The target is 2-iminobutanoate/2-iminopropanoate deaminase from leotiomyceta.

Target sequence: MSSQGTFRRAAVVFTKKAPAPLPVFSQALKANNMVYVSGNVGIDPATGKLQEGVGAQTTQILNNLKAILEQAGSSLDKVIKVNVFVTDMGKFAEMNKAYLGVFEEPQPVRTCVQISVLPFEAEVEMECQALQ

Starting minibinder sequence: MERISPRELARELLEGDNYIAEFEFLSYDEERDRSRYHARVTIDGEDYEAELVFDGPVQSPESALEELLRRAREEQ

Predicted structure:
Amino acid sequence: MSSQGTFRRAAVVFTKKAPAPLPVFSQALKANNMVYVSGNVGIDPATGKLQEGVGAQTTQILNNLKAILEQAGSSLDKVIKVNVFVTDMGKFAEMNKAYLGVFEEPQPVRTCVQISVLPFEAEVEMECQALQ
Amino acid sequence: MERISPRELARELLEGDNYIAEFEFLSYDEERDRSRYHARVTIDGEDYEAELVFDGPVQSPESALEELLRRAREEQ
């Protein structure tokens, strides 16, 4: 049997309701009954502007992820894991305040780590994985 | 589902606000070093399909989509 018959099956997802990806990545892929969503920073897709402060950026990120998931035929309540990257762990509580109440029970599993620099001088970035 | 040419599909993708694009490998012609794919694409709520031919093996939907978009941009 030719290995070409096992070509990786994935659907490429795009919406203008979230920031456009660079050519080197997709907003999301649907594969293996999952939706894999690229990292998003708190940029408003309508204006192209980064929101001010970790709280407003967190809200905007979650709206961007929501738009991408919905375009993929999924939703925030199908998210199973969120990875969070912050530039200042001292703002962890402020980020969590904006994050609270966005996901319904059961909450997705989550990792949050501090890193040195994010694109566009963002204070927070998130990626996620969801069921289809 | 509307069958359209690869050129029309690429144009619709460039002009669309929202899409989901899926590509299925059909065959690889070793003598000509060409691969064939079936595309199923929903663009702004409309379903399209097309058969695409690429130079060499294109093993991922991401690469197939990027090549299709690249062709469309060059025609503008």

Every structure and every effect on binding described here is a computational prediction, not a measurement.

## Trial 1: positions 22 and 65

The binder's Glu22 goes to Ser and Leu65 to Lys. The variant ranks far lower than the starting design, which remains the baseline.

Glu22, on the binder's first strand, rests against target Ala11, and Leu65, on its second helix, against target Val12. The variant has no reliable placement on the target. Serine offers less packing surface and lysine brings charge to a nonpolar contact, so either could be responsible.

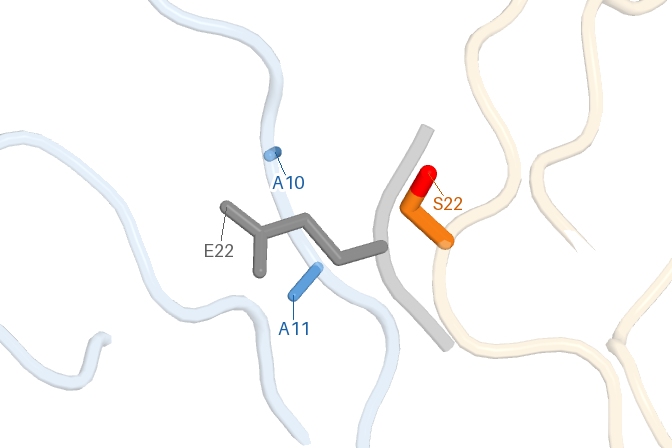
Glu22 to Ser near target Ala10 and Ala11, with the old side chain gray, the new one orange and target residues blue. In every panel, a dashed line is a polar contact in that particular model; only those that persist from model to model count as bonds in the text.

## Trial 2: positions 18 and 60

With Asn18 to Val and Ser60 to Asp, predicted affinity is much lower.

In the baseline, strand residue Asn18 hydrogen-bonds to target Thr15 and lies against Thr15 and Gln71. Loop residue Ser60 only grazes target Phe7 and Arg8. Valine's side chain cannot hydrogen-bond, a plausible cost, but the variant's position is too uncertain to check this.

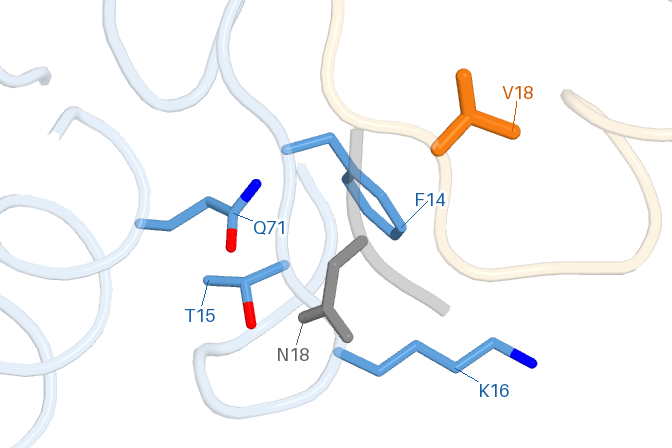
Asn18 to Val, laid onto the baseline's pose, with target Phe14, Thr15, Lys16 and Gln71.

## Trial 3: positions 17 and 24

Asp17 to Glu and Glu24 to Lys give a much poorer predicted binder.

Both original acids form salt bridges, Asp17 from a loop to target Lys16, and Glu24 from the first strand to target Arg9. No convincing complex emerges for the variant. The first mutation preserves charge, while the second sets a positive group opposite an arginine, making it the likelier culprit.

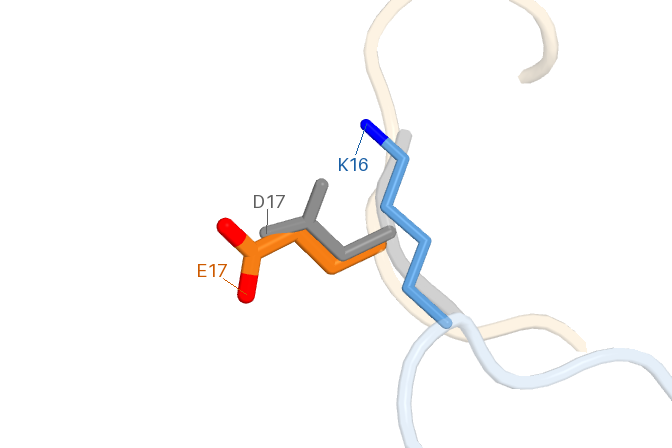
Asp17 to Glu beside target Lys16.

## Trial 4: positions 19 and 20

Changing Tyr19 to Leu and Ile20 to Ser puts the design far behind in the prediction.

Tyr19 holds target Phe14 through both a backbone hydrogen bond and packing, whereas Ile20 brushes target Ala11, Val12, Gln71 and Ala72. The variant finds no dependable pose. Losing an aromatic ring and a strand-favoring hydrophobic residue together may weaken this stretch of the first strand.

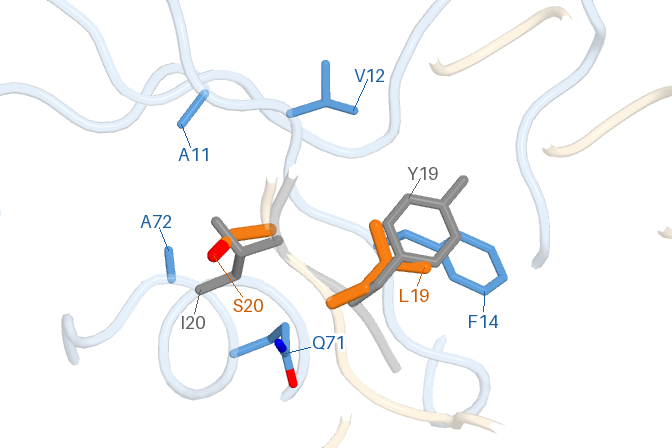
Tyr19 to Leu and Ile20 to Ser, with target Ala11, Val12, Phe14, Gln71 and Ala72.

## Trial 5: positions 62 and 70

The second helix takes Glu62 to Ser and Arg70 to Glu. The design ranks about level with the baseline, and neither mutation is kept.

Glu62 has a salt bridge to target Arg8 and touches Leu29. Serine replaces these with a hydrogen bond to target Ser26, and binder Asn18 also slips off target Gln71. Position 70 has no consistent contact with either residue. The Arg8 salt bridge therefore appears dispensable.

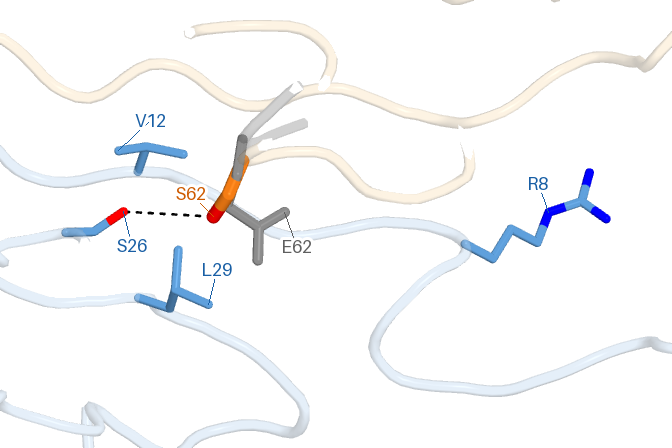
Glu62 to Ser among target Arg8, Val12, Ser26 and Leu29.

## Trial 6: positions 19 and 28

After Tyr19 to Met and Tyr28 to Ser, the binder is far less likely to bind, by the model.

The variant cannot be placed with confidence. Flexible methionine may be a poor substitute for a flat ring against target Phe14. Tyr28, farther along the first strand, has no regular target contact, but could matter to the binder's own fold.

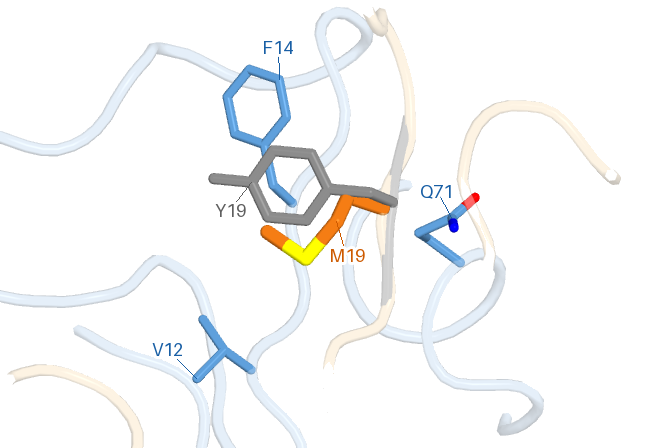
Tyr19 to Met near target Val12, Phe14 and Gln71.

## Trial 7: positions 17 and 19

Asp17 to Met with Tyr19 to Trp ranks lower, so the starting design stays the baseline.

Met17 keeps the backbone bond and packing with target Lys16 but cannot form the salt bridge. Trp19 retains both contacts with target Phe14 and also reaches Val12. Binder Phe23 and Phe25 gain backbone bonds to target Ala10 and Arg8, and Glu22 now lies against target Arg9. However, packing is lost between binder Asn18, Phe25 and Tyr37 and target Thr15, Gln4 and Phe7, respectively. These losses and the missing charge may outweigh the gains.

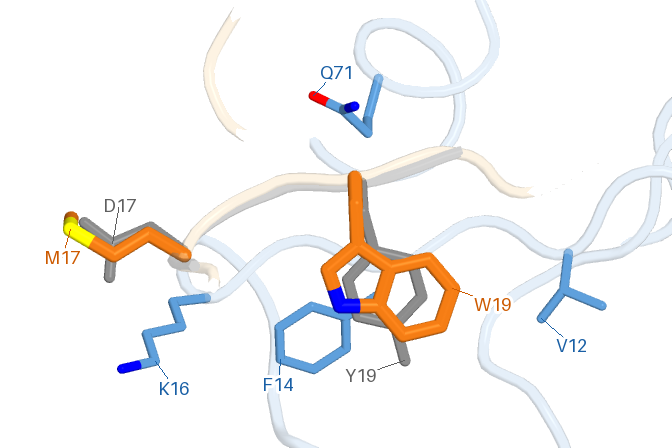
Tyr19 to Trp and Asp17 to Met, with target Val12, Phe14, Lys16 and Gln71.

## Trial 8: positions 23 and 37

Phe23 to Leu and Tyr37 to Trp make a better predicted binder. Both are carried into the new baseline.

Phe23 only skims target Phe7, whereas Leu23 forms a backbone hydrogen bond with target Ala10. On the second strand, Trp37 meets target Thr6 where tyrosine met Phe7. Binder Phe25 leaves target Gln4 to pack against and backbone-bond with Arg8, and Glu24 packs against target Arg9. Binder Glu62 loses its salt bridge.

The binder's strand now pairs with a longer stretch of the target, in the manner of a shared β-sheet. This may explain the gain, although similar bonds were not enough in trial 7, and neither mutation can be credited alone.

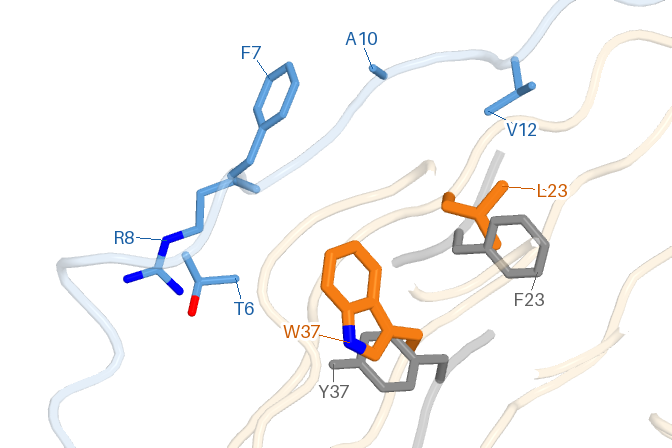
Phe23 to Leu and Tyr37 to Trp, with target Thr6, Phe7, Arg8, Ala10 and Val12.

## Trial 9: positions 21 and 22

Next come Ala21 to Gly and Glu22 to Gln, and the design ranks far lower.

In this baseline, Ala21 backbone-bonds to target Val12 and Glu22 forms a salt bridge with target Arg9. The variant has no trustworthy pose. Glycine can make the same backbone bond, but its flexibility tends to destabilize strands. Glutamine keeps glutamate's size without its charge. Either effect could loosen the middle of the interface.

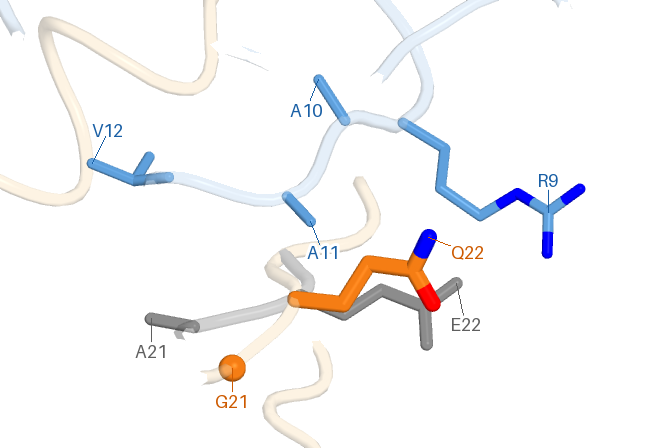
Glu22 to Gln and Ala21 to Gly, laid onto the baseline's pose, with target Arg9, Ala10, Ala11 and Val12.

## Trial 10: positions 10 and 22

The binder's Ala10 goes to Gly and Glu22 to Asp. Predicted affinity is higher, and this becomes the baseline.

Asp22 keeps the salt bridge to target Arg9 and adds packing against Ala11. A shorter acid may hold its charge in a snugger arrangement. Binder position 10, in the first helix, makes no lasting target contact before or after, though an indirect contribution is possible.

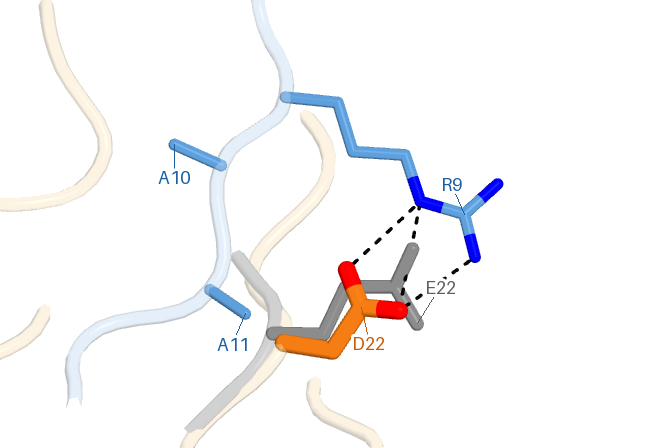
Glu22 to Asp beside target Arg9, Ala10 and Ala11.

## Trial 11: positions 16 and 62

With Gly16 to Ala and Glu62 to Pro, the design comes out ahead in the prediction, and both mutations join the baseline.

The contacts do not explain this. Loop residue Ala16, like glycine, just grazes target Phe14 and Lys16, and Pro62, like glutamate, rests on target Leu29. Binder Asn18 even loses its packing on target Thr15. Both mutations restrict backbone motion, and proline is often comfortable near the start of a helix, so a stiffer binder is one possibility.

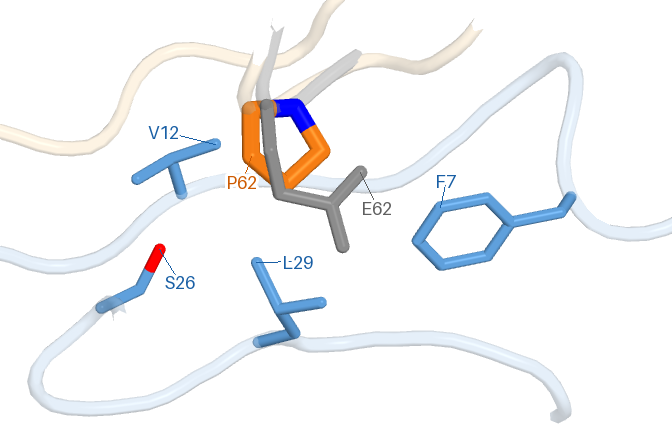
Glu62 to Pro near target Phe7, Val12, Ser26 and Leu29.

## Trial 12: positions 16 and 25

Ala16 to Leu and Phe25 to Thr leave the binder less likely to bind, by the model.

Leu16 makes no closer contact than alanine. Thr25 preserves the backbone bond and packing with target Arg8 but lacks the ring's contact with target Ser3. Binder Asn18 trades its hydrogen bond to target Thr15 for packing, and Tyr19 loses a backbone hydrogen bond to target Gln71. Weakening at both ends of the paired strand may account for the drop.

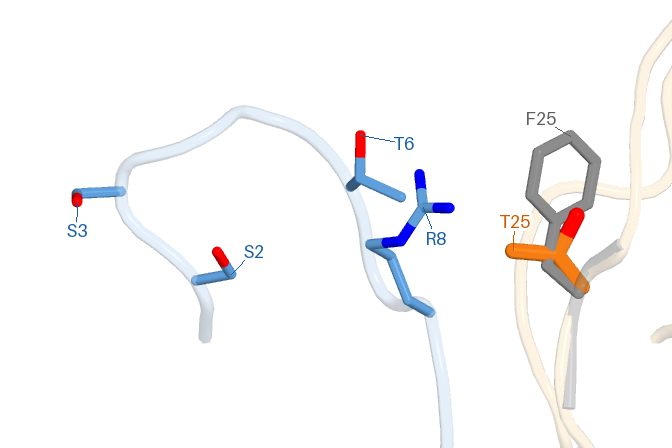
Phe25 to Thr with target Ser2, Ser3, Thr6 and Arg8.

## Trial 13: positions 17 and 20

Predicted affinity is essentially unchanged by Asp17 to Glu and Ile20 to Leu, and the baseline stands.

Glu17 retains the backbone bond and packing with target Lys16, though not the salt bridge. Ile20 now sits against target Ala72, and leucine shifts that contact to Ala11 and Val13. One nonpolar contact seems to serve about as well as the other.

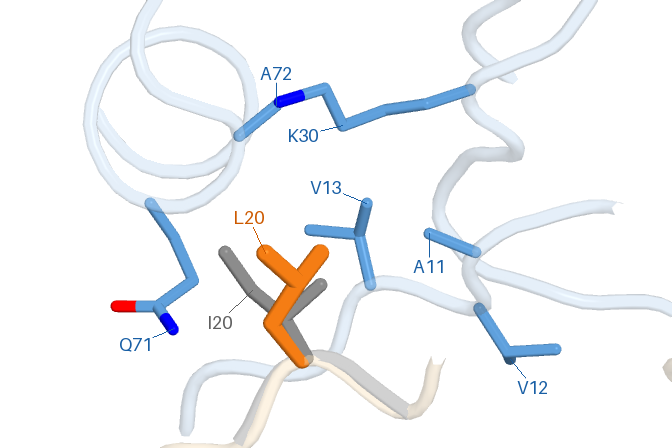
Ile20 to Leu among target Ala11, Val12, Val13, Lys30, Gln71 and Ala72.

## Trial 14: positions 17 and 62

The pair Asp17 to Trp and Pro62 to Met comes out behind in the prediction.

Trp17 keeps the backbone bond and packing with target Lys16 without the salt bridge. Met62 touches target Phe7 as well as Leu29, and binder Trp37 recovers a contact with target Thr6 that had lapsed. Added packing does not guarantee improvement. Since Glu17 loses the same bridge at no evident cost, the penalty may come from removing the negative charge altogether, or from giving up proline's rigidity.

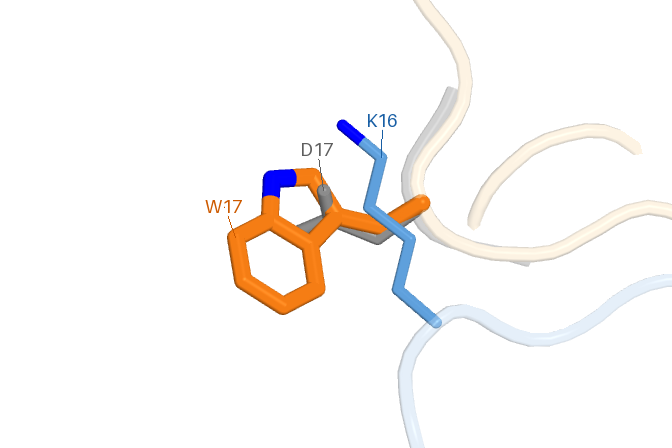
Asp17 to Trp beside target Lys16.

## Trial 15: positions 22 and 65

Asp22 to Ile together with Leu65 to Trp yields a far poorer predicted binder.

Ile22 lies against target Arg9, without aspartate's salt bridge or its contact with Ala11. Binder Glu24 loses its bridge to Arg9 too, leaving that charge without either acidic partner, a likely cause of the fall. Trp65 still contacts target Val12, though its bulk may also contribute. Binder Gln59 leaves target Met1.

Some changes look favorable but evidently do not compensate. Binder Arg40 no longer sits close to the like-charged target Arg9, and binder Asn18 and Pro61 gain packing on target Thr15 and Arg8, respectively.

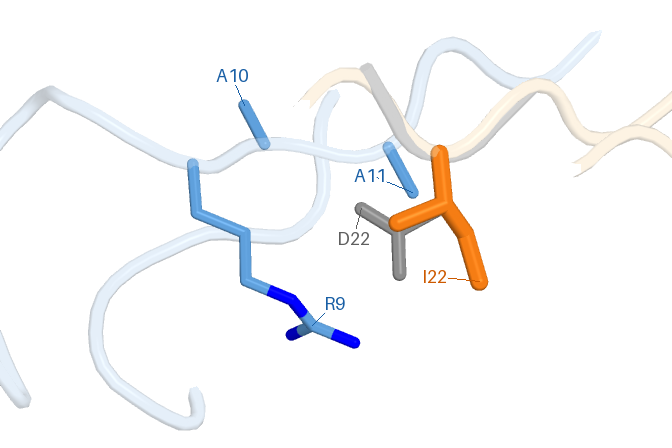
Asp22 to Ile near target Arg9, Ala10 and Ala11.

## Trial 16: positions 17 and 60

With Asp17 to Glu and Ser60 to Asp, the design ranks about the same, and neither mutation is kept.

Glu17 again holds target Lys16 without a salt bridge. Asp60 touches target Phe7, as serine does in this baseline, and binder Tyr19 loses its bond to target Gln71. Tolerance of this pair points to Asn18 to Val and Glu24 to Lys as the damaging mutations in trials 2 and 3, although the baseline has since changed.

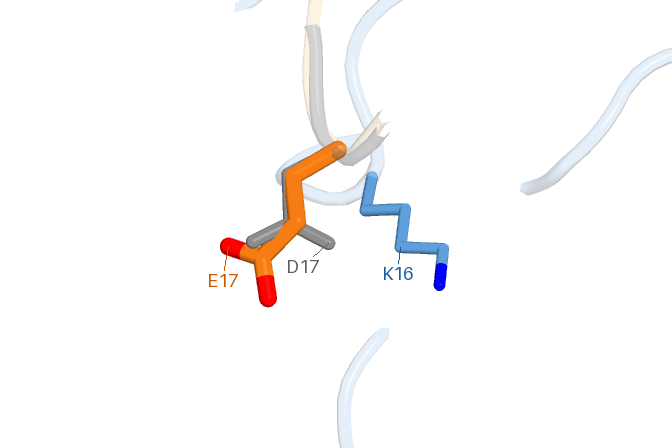
Asp17 to Glu next to target Lys16.

## The final design and the target's preferences

The best design is the baseline from trial 11. It carries Ala10 to Gly, Gly16 to Ala, Glu22 to Asp, Phe23 to Leu, Tyr37 to Trp and Glu62 to Pro. It ranks far higher than the start, and its interface is predicted with confidence.

Final sequence: MERISPRELGRELLEADNYIADLEFLSYDEERDRSRWHARVTIDGEDYEAELVFDGPVQSPPSALEELLRRAREEQ

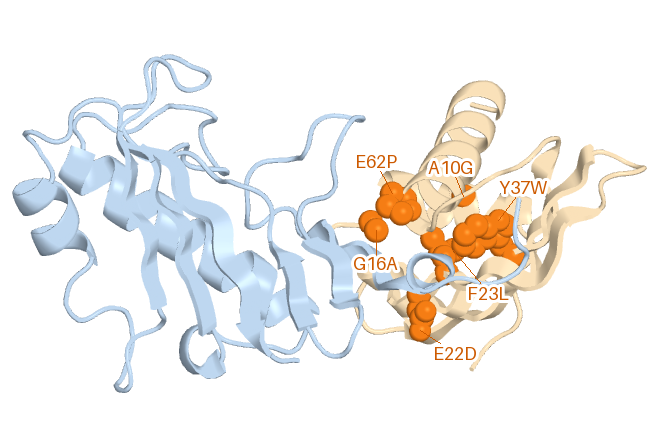
The final complex, with the target pale blue, the binder pale orange and side chains that differ from the start as orange spheres.

The predictions favor a binder that lays a strand alongside the target's own. Binder residues 17, 19, 21, 23 and 25 form backbone hydrogen bonds with target Lys16, Phe14, Val12, Ala10 and Arg8, in that order.

Because mutations came in pairs, the side-chain preferences are inferences. The predictions favor acids at 22 and 24 facing target Arg9, with aspartate at 22 in the best design, and either acid at 17 beside target Lys16. They also favor asparagine at 18 for target Thr15, aromatic rings at 19 and 25, and isoleucine or leucine at 20. Leucine at 23 and tryptophan at 37 do well together. On the second helix, Pro61 covers target Phe7, Arg9 and Ala10, while Pro62 and Leu65 supply compact nonpolar surfaces for target Leu29 and Val12.

The changes to avoid, by these predictions, are neutral or positive replacements for the acids facing Arg9, hydrophobic residues at 17, glycine within the paired strand, loss of the ring at 19, and charge or extra bulk at 65.